Q: A lone tryptophan sits among charged side chains on a largely helical patch of the Group-specific protein from the Bacillus cereus group. What does a nanobody need to bind there?

The target sequence: MELYSFLEGEILFDKSGDLKKLKGIAISEFENYRVSSDKVKGISHWLQSSFIKIQSALKANDELKASYIVQTSTWTLLEGIWAINNKPVPPAGSVLKYIKTLSIVPVNFEDYINRLFLGDTKDRIKVAIELIEWVLHK

The starting nanobody: QVQLQESGGGLVQAGGSLRLSCAVSGITVSSATMYWYRQAPGKQRELVAIIFESGSINYADSAKGRFTISRDNTKNTVYLQMDNLKPEDTAVYYCNARDLGEEYWGQGTQVTVSS

Predicted complex (target, then binder):
């Protein structure tokens, strides 16, 4: 939350130069960010579990359960995409605002994102499965 | 009825090349995630390459730089071009398709790389 908001903020008054110095530090922190190994392992473990549970629900013809697991896994999926890019995840309310800043994404990524959030139930599940697999094997 | 039929395997000298084909019927290759796996004797089946519906591609570390997955939508066929083959690439190679909760396997094609 704080890093993205601070980087976008305009300094309107900075008598001592302290705010300019803090913004410089924030820019450096953003550019040098590296996702931790523990974070990557946690995301991978969660998404592997989600993948298995979604497939099991679909094999049981339980579309409601598959859709529920897709929805509960979507945040972790987005965290995975940001981790692949070695960028800190934005606050939940602004993740779509910054999604175009990502350079390591699947082909037609905007289409995937639109289908994930605006598609019908089967389309949302299909896209989620493909994105999860892309994250797990990148 | 969905069918996946691999072909193009055989015996090849180390450093050589092979192109595997997976002819698909019953589904459209551009509407599924398509995989190549391999299984060497006494080993677990392992992922080699993925081509997603969108055309995005992932490779296992063992395949990077040497293997190329591709598809031809007009022939409904997926390929694995294997270059600079090594004896450790010896395995049965399987084509796999996944669409939602449905998964389909071919019967496999043997690749043997001699030193």
């Amino acid at each position: 939350m704080e890093l993205y908001s601070f980087l976008e903020g305009e300094i309107l008054f900075d008598k001592s130069g302290d705010l300019k110095k803090l913004k410089g530090i924030a820019i450096s922190e953003f550019e040098n960010y590296r996702v931790s190994s523990d974070k990557v392992k946690g995301i991978s473990h969660w998404l592997q579990s989600s993948f298995i549970k979604i497939q099991s629900a679909l094999k049981a013809n339980d579309e409601l359960k598959a859709s529920y697991i897709v929805q509960t896994s979507t945040w972790t999926l987005l965290e995975g995409i940001w981790a692949i890019n070695n960028k800190p995840v934005p606050p939940a309310g602004s993740v779509l605002k910054y999604i175009k800043t990502l350079s390591i994404v699947p082909v037609n990524f905007e289409d995937y994102i639109n289908r994930l959030f605006l598609g019908d139930t089967k389309d949302r599940i299909k896209v989620a499965i493909e994105l999860i697999e892309w994250v797990l094997h990148k | 009825q969905v069918q996946l039929q691999e072909s193009g395997g055989g015996l090849v000298q180390a450093g050589g090349s092979l192109r595997l084909s997976c002819a698909v019927s019953g589904i459209t290759v551009s509407s599924a995630t398509m995989y190549w796996y391999r299984q060497a004797p006494g080993k677990q089946r392992e992922l080699v390459a993925i081509i997603f519906e969108s055309g995005s591609i992932n490779y296992a570390d063992s395949a990077k730089g040497r293997f190329t997955i591709s598809r031809d939508n007009t022939k409904n066929t997926v390929y694995l071009q294997m270059d600079n083959l090594k004896p450790e690439d010896t395995a049965v190679y399987y084509c796999n398709a996944r669409d939602l909760g449905e998964e389909y396997w071919g019967q496999g094609t043997q690749v043997t790389v001699s030193s």

A: Nothing here has been made or assayed, so every structure and binding effect is a prediction. Numbering runs sequentially along each chain, without an antibody scheme. Mutations are always in the nanobody, and each variant is compared with the template, the best design so far.

At the start, the nanobody's CDR2 lies against that tryptophan, target W134, and nearby E130, E133 and Y112. CDR1 hydrogen-bonds to target K126, E130 and E133, while CDR3 reaches target F51, I125 and K126.

Q: What does S56A do in CDR2?

A: Computed binding is about level, so the template stays. Alanine keeps the contact with target P106 but gives up serine's hydrogen bond to the target V107 backbone, which seems dispensable.

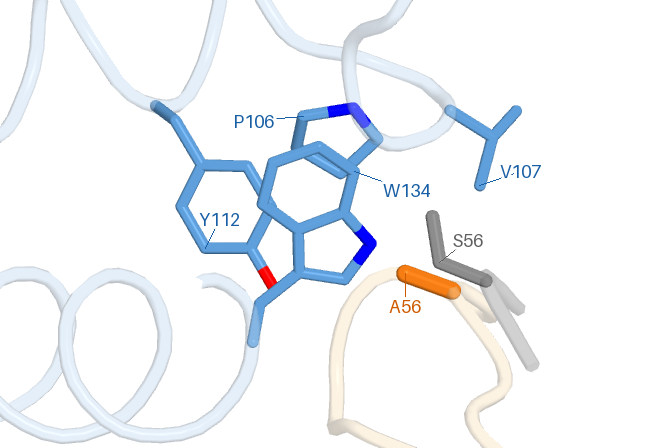
S56A near target P106, V107, Y112 and W134, with the old side chain gray, the new one orange and target residues blue. Only one of the repeated predictions is pictured each time, with dashes for its possible hydrogen bonds; the discussion ignores those that don't recur across predictions.

Q: And E53S, in the same loop?

A: It is predicted to improve binding and becomes the template. The glutamate forms a salt bridge with target R115 but sits close to the like charge of target E130. Serine hydrogen-bonds to E130 through both backbone and side chain. Relieving the repulsion probably outweighs losing the bridge.

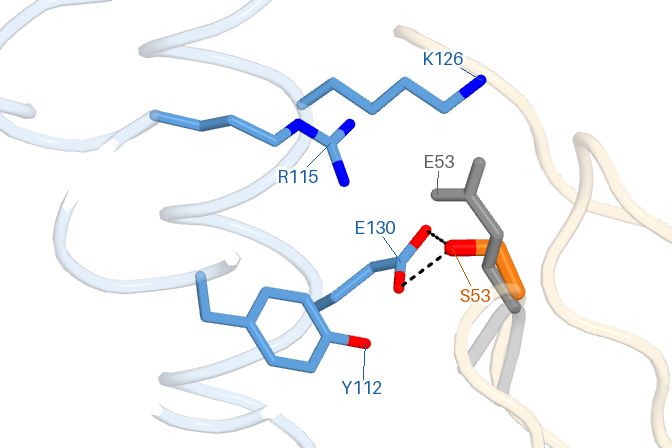
E53S with target Y112, R115, K126 and E130.

Q: What about G101H in CDR3?

A: Computed binding goes down sharply. Glycine only grazes target Q55 and L58. Histidine rests against L58, while nanobody S54 loses its hydrogen bond to the target V107 backbone. The loop may need glycine's small size or flexibility.

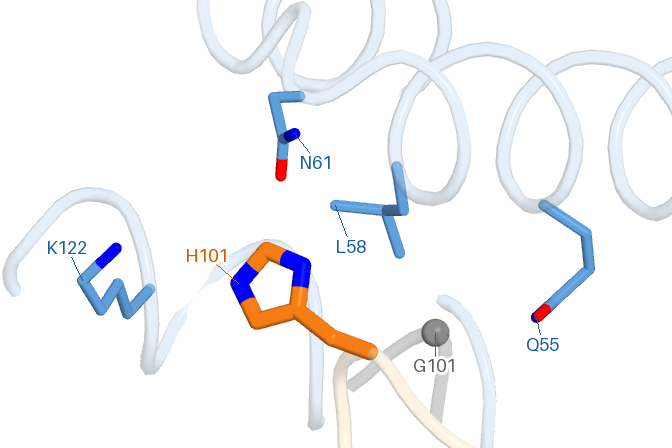
G101H with target Q55, L58, N61 and K122.

Q: How does F52H/S54L/I57L/E102D fare?

A: The calculation favors it, and all four mutations enter the template. L54 trades serine's hydrogen bonds to target V107 and Y112 for a backbone bond to target N108, and nestles against target D111, Y112 and R115. H52 stays against target E130 and E133 but leaves W134, to which L57 now makes a backbone hydrogen bond. Position 102 has no lasting contact either way.

Nanobody S56 also switches its hydrogen bond from target V107 to Y112, and N58 settles against target W134. Leucine's wider nonpolar contact at 54 may help, but no single mutation can be credited.

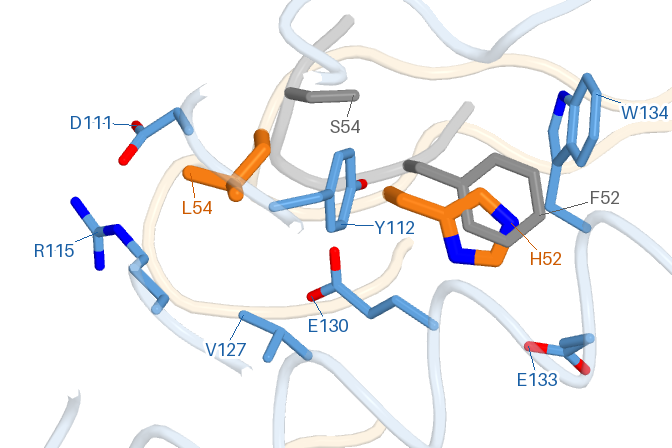
S54L and F52H with target D111, Y112, R115, V127, E130, E133 and W134.

Q: What follows from I50V in CDR2?

A: It is strongly disfavored by the calculation. Isoleucine lies against target E133 and H137, whereas valine, one carbon smaller, hardly reaches E133 and loses H137. A new hydrogen bond from nanobody H52 to target E133 apparently cannot make up for the gap.

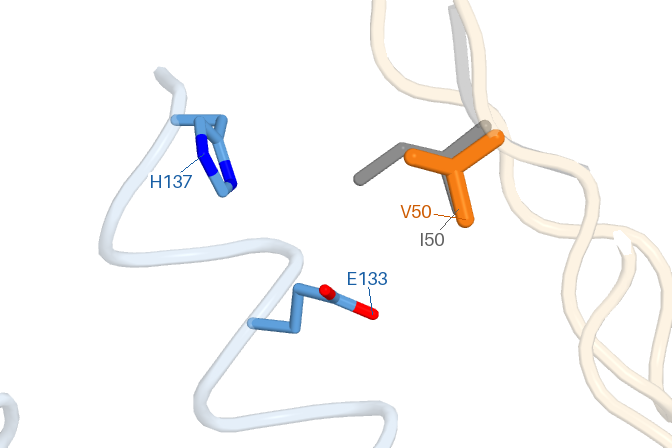
I50V with target E133 and H137.

Q: And Y59F, at the end of CDR2?

A: Computed binding hardly moves, and the template stands. Either ring only brushes target H137, so the hydroxyl seems to contribute little.

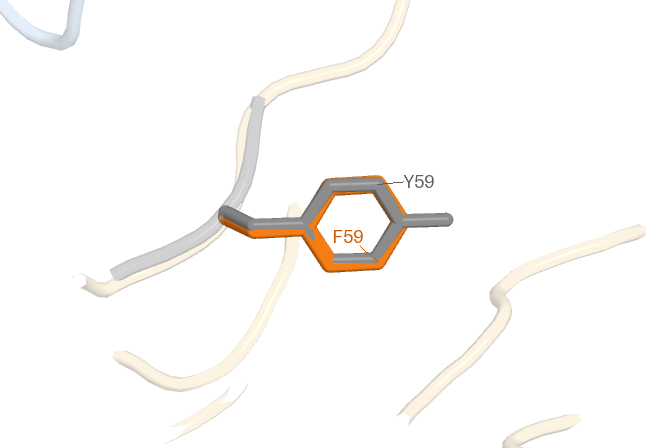
Y59F, with no target residue close enough to be drawn.

Q: What happens with L54W?

A: It is predicted to impair binding. Tryptophan keeps the backbone bond to target N108 and the contacts with target Y112 and R115, but exchanges target D111 for V127. The broad, rigid ring probably fits less well than leucine.

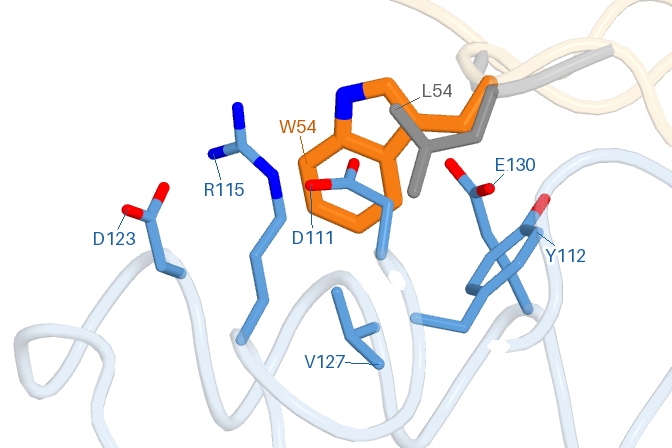
L54W with target D111, Y112, R115, D123, V127 and E130.

Q: What of Y35F/S53L/L54F/L100F, spanning all three CDRs?

A: Computed binding falls steeply, and the variant cannot be placed reliably on the target. It removes the hydroxyls that bond Y35 to target E133 and S53 to target E130, and puts rings in place of two well-packed leucines. Any of these could be responsible.

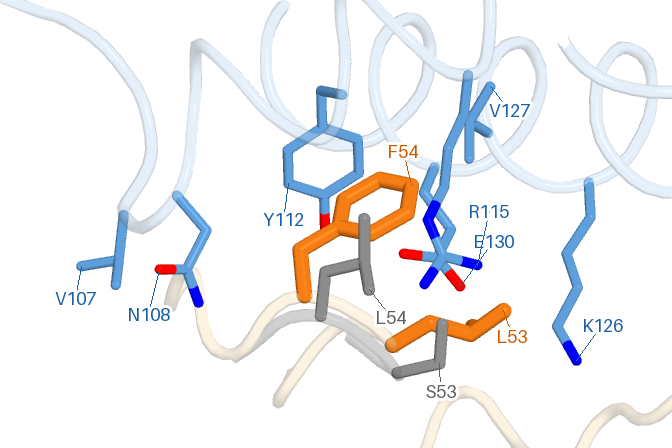
L54F and S53L laid onto the template's pose, with target V107, N108, Y112, R115, K126, V127 and E130.

Q: And S53L/L54F/R98P/D99E?

A: The calculation heavily disfavors it and finds no dependable binding arrangement. In CDR3, proline may constrain the backbone where R98 only skims the target, and glutamate lengthens the acid that pairs with target K126. Sharing S53L/L54F with the previous variant makes that pair suspect, without isolating it.

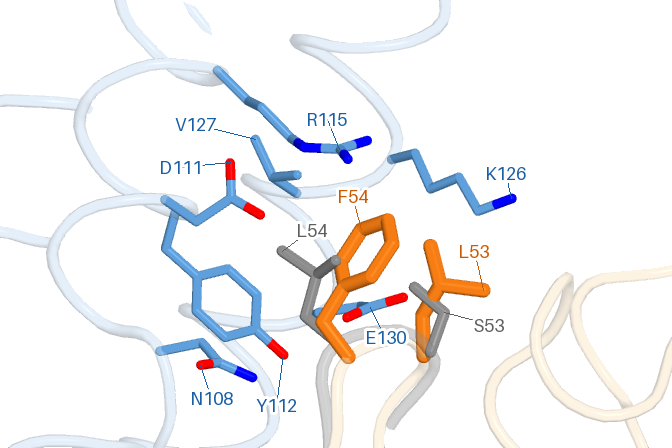
L54F and S53L laid onto the template's pose, with target N108, D111, Y112, R115, K126, V127 and E130.

Q: How does H52Y/L57A/D99Y/G101A come out?

A: It is predicted to impair binding severely, and the nanobody shifts on the target. Y52 still meets target E130 and E133, but A57 loses the backbone bond to target W134. Y99 gives up the salt bridge with target K126 to lean on target F51, and A101 just brushes target Q48. The nanobody's L47, L54 and S56 also lose contacts, so the blame cannot be assigned.

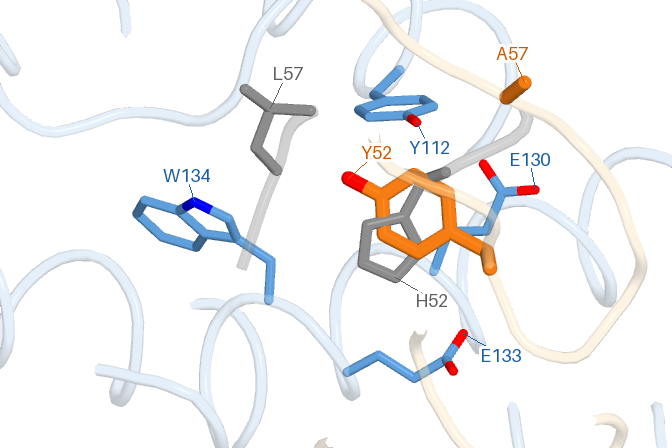
H52Y and L57A with target Y112, E130, E133 and W134.

Q: What about S31D/S53Y/L100F/E103Y?

A: Computed binding drops a long way. D31 keeps the backbone bond to target K126, and Y103 only grazes target F51 and Q55. Y53 spreads over target K126, V127 and E130 but lacks serine's side-chain bond to E130. F100 loses touch with K126, and the salt bridge from nanobody D99 to that lysine disappears. Disturbance around K126 is a plausible cause, despite contacts gained by nanobody T33 and H52.

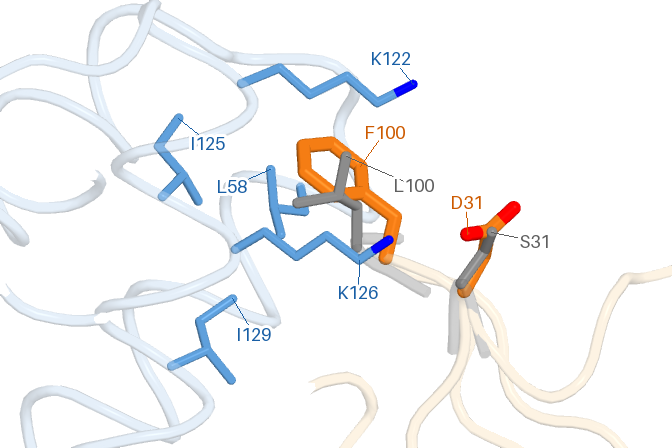
L100F and S31D with target L58, K122, I125, K126 and I129.

Q: And S31M/Y35K/S53N/R98L?

A: This variant is strongly disfavored by the calculation, with no trustworthy placement. It replaces the residues bonded to target K126, E133 and E130, along with the lightly engaged R98. Lysine might complement target E133 in charge, but cannot reproduce tyrosine's ring. The individual effects remain unknown.

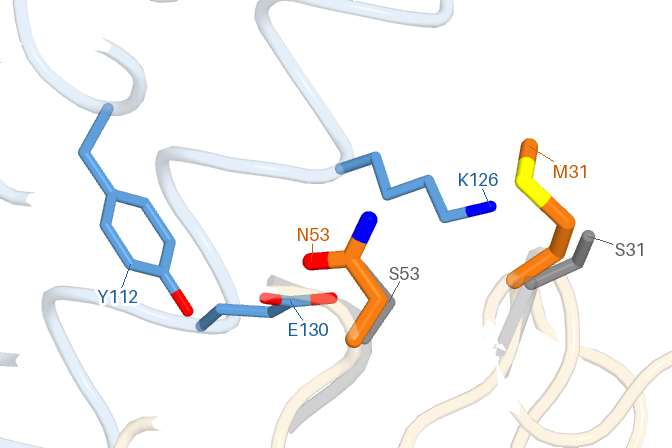
S53N and S31M laid onto the template's pose, with target Y112, K126 and E130.

Q: What does S53H do alone?

A: Computed binding goes down markedly. Histidine keeps both kinds of hydrogen bond to target E130 and adds packing with it and target K126, while nanobody T33 gains a bond to E130. These contacts do not explain the loss. Limited room is one possibility, since every larger residue tried at 53 appears in a less favored design.

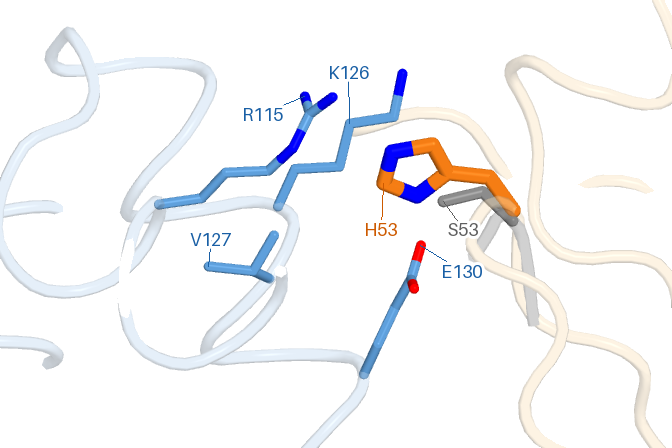
S53H with target R115, K126, V127 and E130.

Q: And L57N in CDR2?

A: Predicted binding is essentially unchanged, so leucine stays. The backbone bond to target W134 fades, and nanobody L54 loses target R115. Meanwhile nanobody T33 bonds to target E130, and S56 switches from target Y112 back to V107. The gains and losses may cancel.

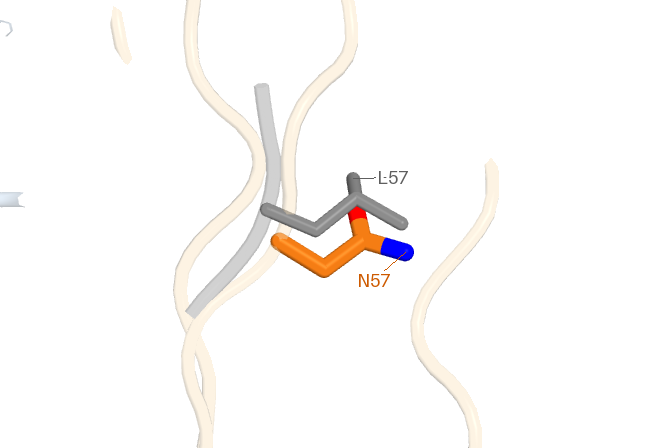
L57N, with no target residue near enough to be drawn.

Q: How does G101I fare?

A: It is predicted to impair binding. Isoleucine presses against target L58 and K59, which glycine hardly touches, but nanobody L100 loses target K122 and I125. As with histidine, a side chain here seems to cost better contacts elsewhere.

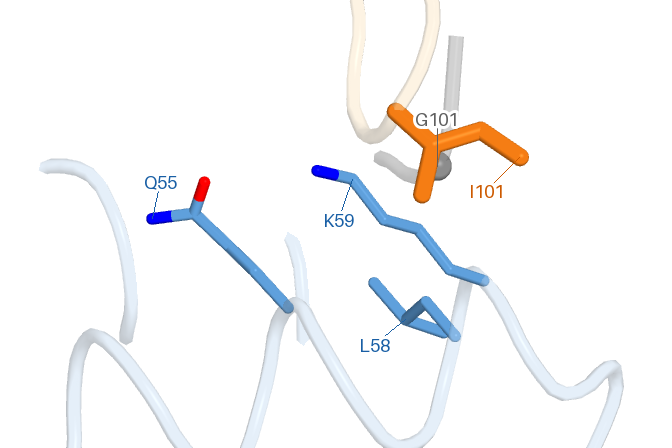
G101I with target Q55, L58 and K59.

Q: What about N58D in CDR2?

A: The calculation disfavors it. Aspartate stays against target W134 and H137 and gains a salt bridge with target K138. However, it lacks the amide that lets asparagine donate a hydrogen bond to the W134 backbone. That loss, with nanobody I50 leaving H137, probably outweighs the bridge and a new bond from nanobody T33 to target E130.

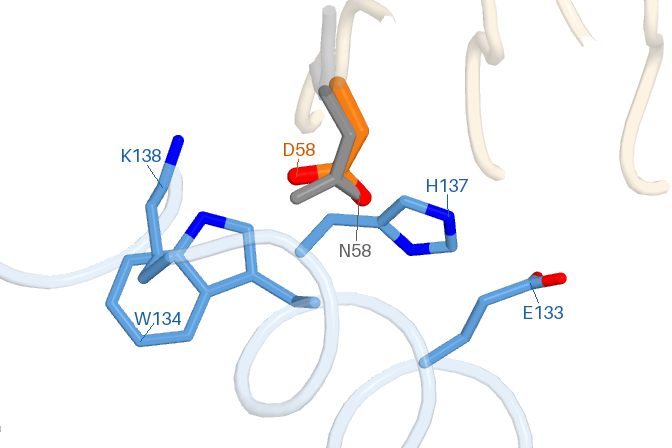
N58D with target E133, W134, H137 and K138.

Q: What does S56A do on the current template?

A: Computed binding goes up, and the variant becomes the template. Alanine loses serine's hydrogen bond to target Y112 but sits against target P106, Y112 and W134, while the nanobody's L54 backbone gains a bond to Y112. The same mutation was neutral earlier, so the intervening changes have probably made this spot better suited to a methyl group.

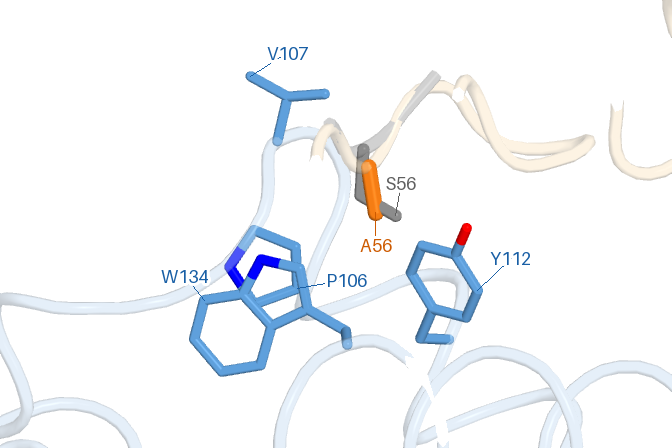
S56A on the later template, with target P106, V107, Y112 and W134.

Q: Which design is best overall?

A: The one carrying F52H/E53S/S54L/S56A/I57L/E102D. It is predicted to bind far better than the start, with a confidently modelled interface.

Its sequence: QVQLQESGGGLVQAGGSLRLSCAVSGITVSSATMYWYRQAPGKQRELVAIIHSLGALNYADSAKGRFTISRDNTKNTVYLQMDNLKPEDTAVYYCNARDLGDEYWGQGTQVTVSS

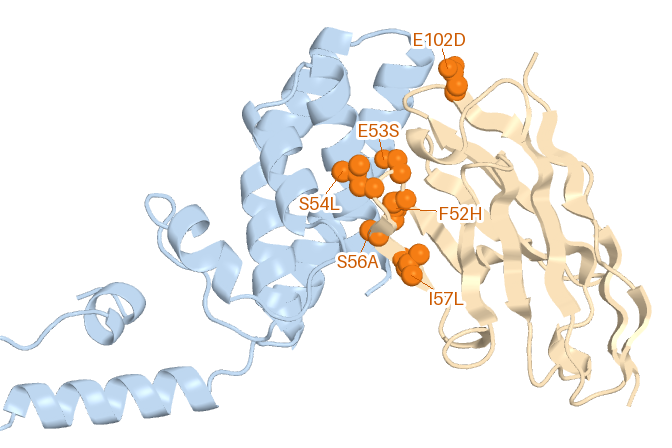
The final complex, with the target pale blue, the nanobody pale orange and side chains that differ from the start as orange spheres.

Q: So what does this target want from a binder?

A: The predictions favor a closely fitted CDR2. That means isoleucine at 50 against target E133 and H137, serine at 53 bonding to target E130, and leucine at 54 against target Y112 and R115. With those neighbors, alanine suits 56 among target P106, Y112 and W134, and asparagine at 58 bonds to the W134 backbone.

The favored design also keeps Y35 on target E133, H52 on target E130 and E133, and S31, D99 and L100 around target K126, though no variant tests these singly. Positions 57 and 59 tolerate asparagine and phenylalanine, respectively.

The calculations argue against a smaller residue at 50, acids at 53 or 58, large rings at 53 or 54, and bulk in place of G101. At this site, extra contact or a new salt bridge often accompanies weaker predicted binding.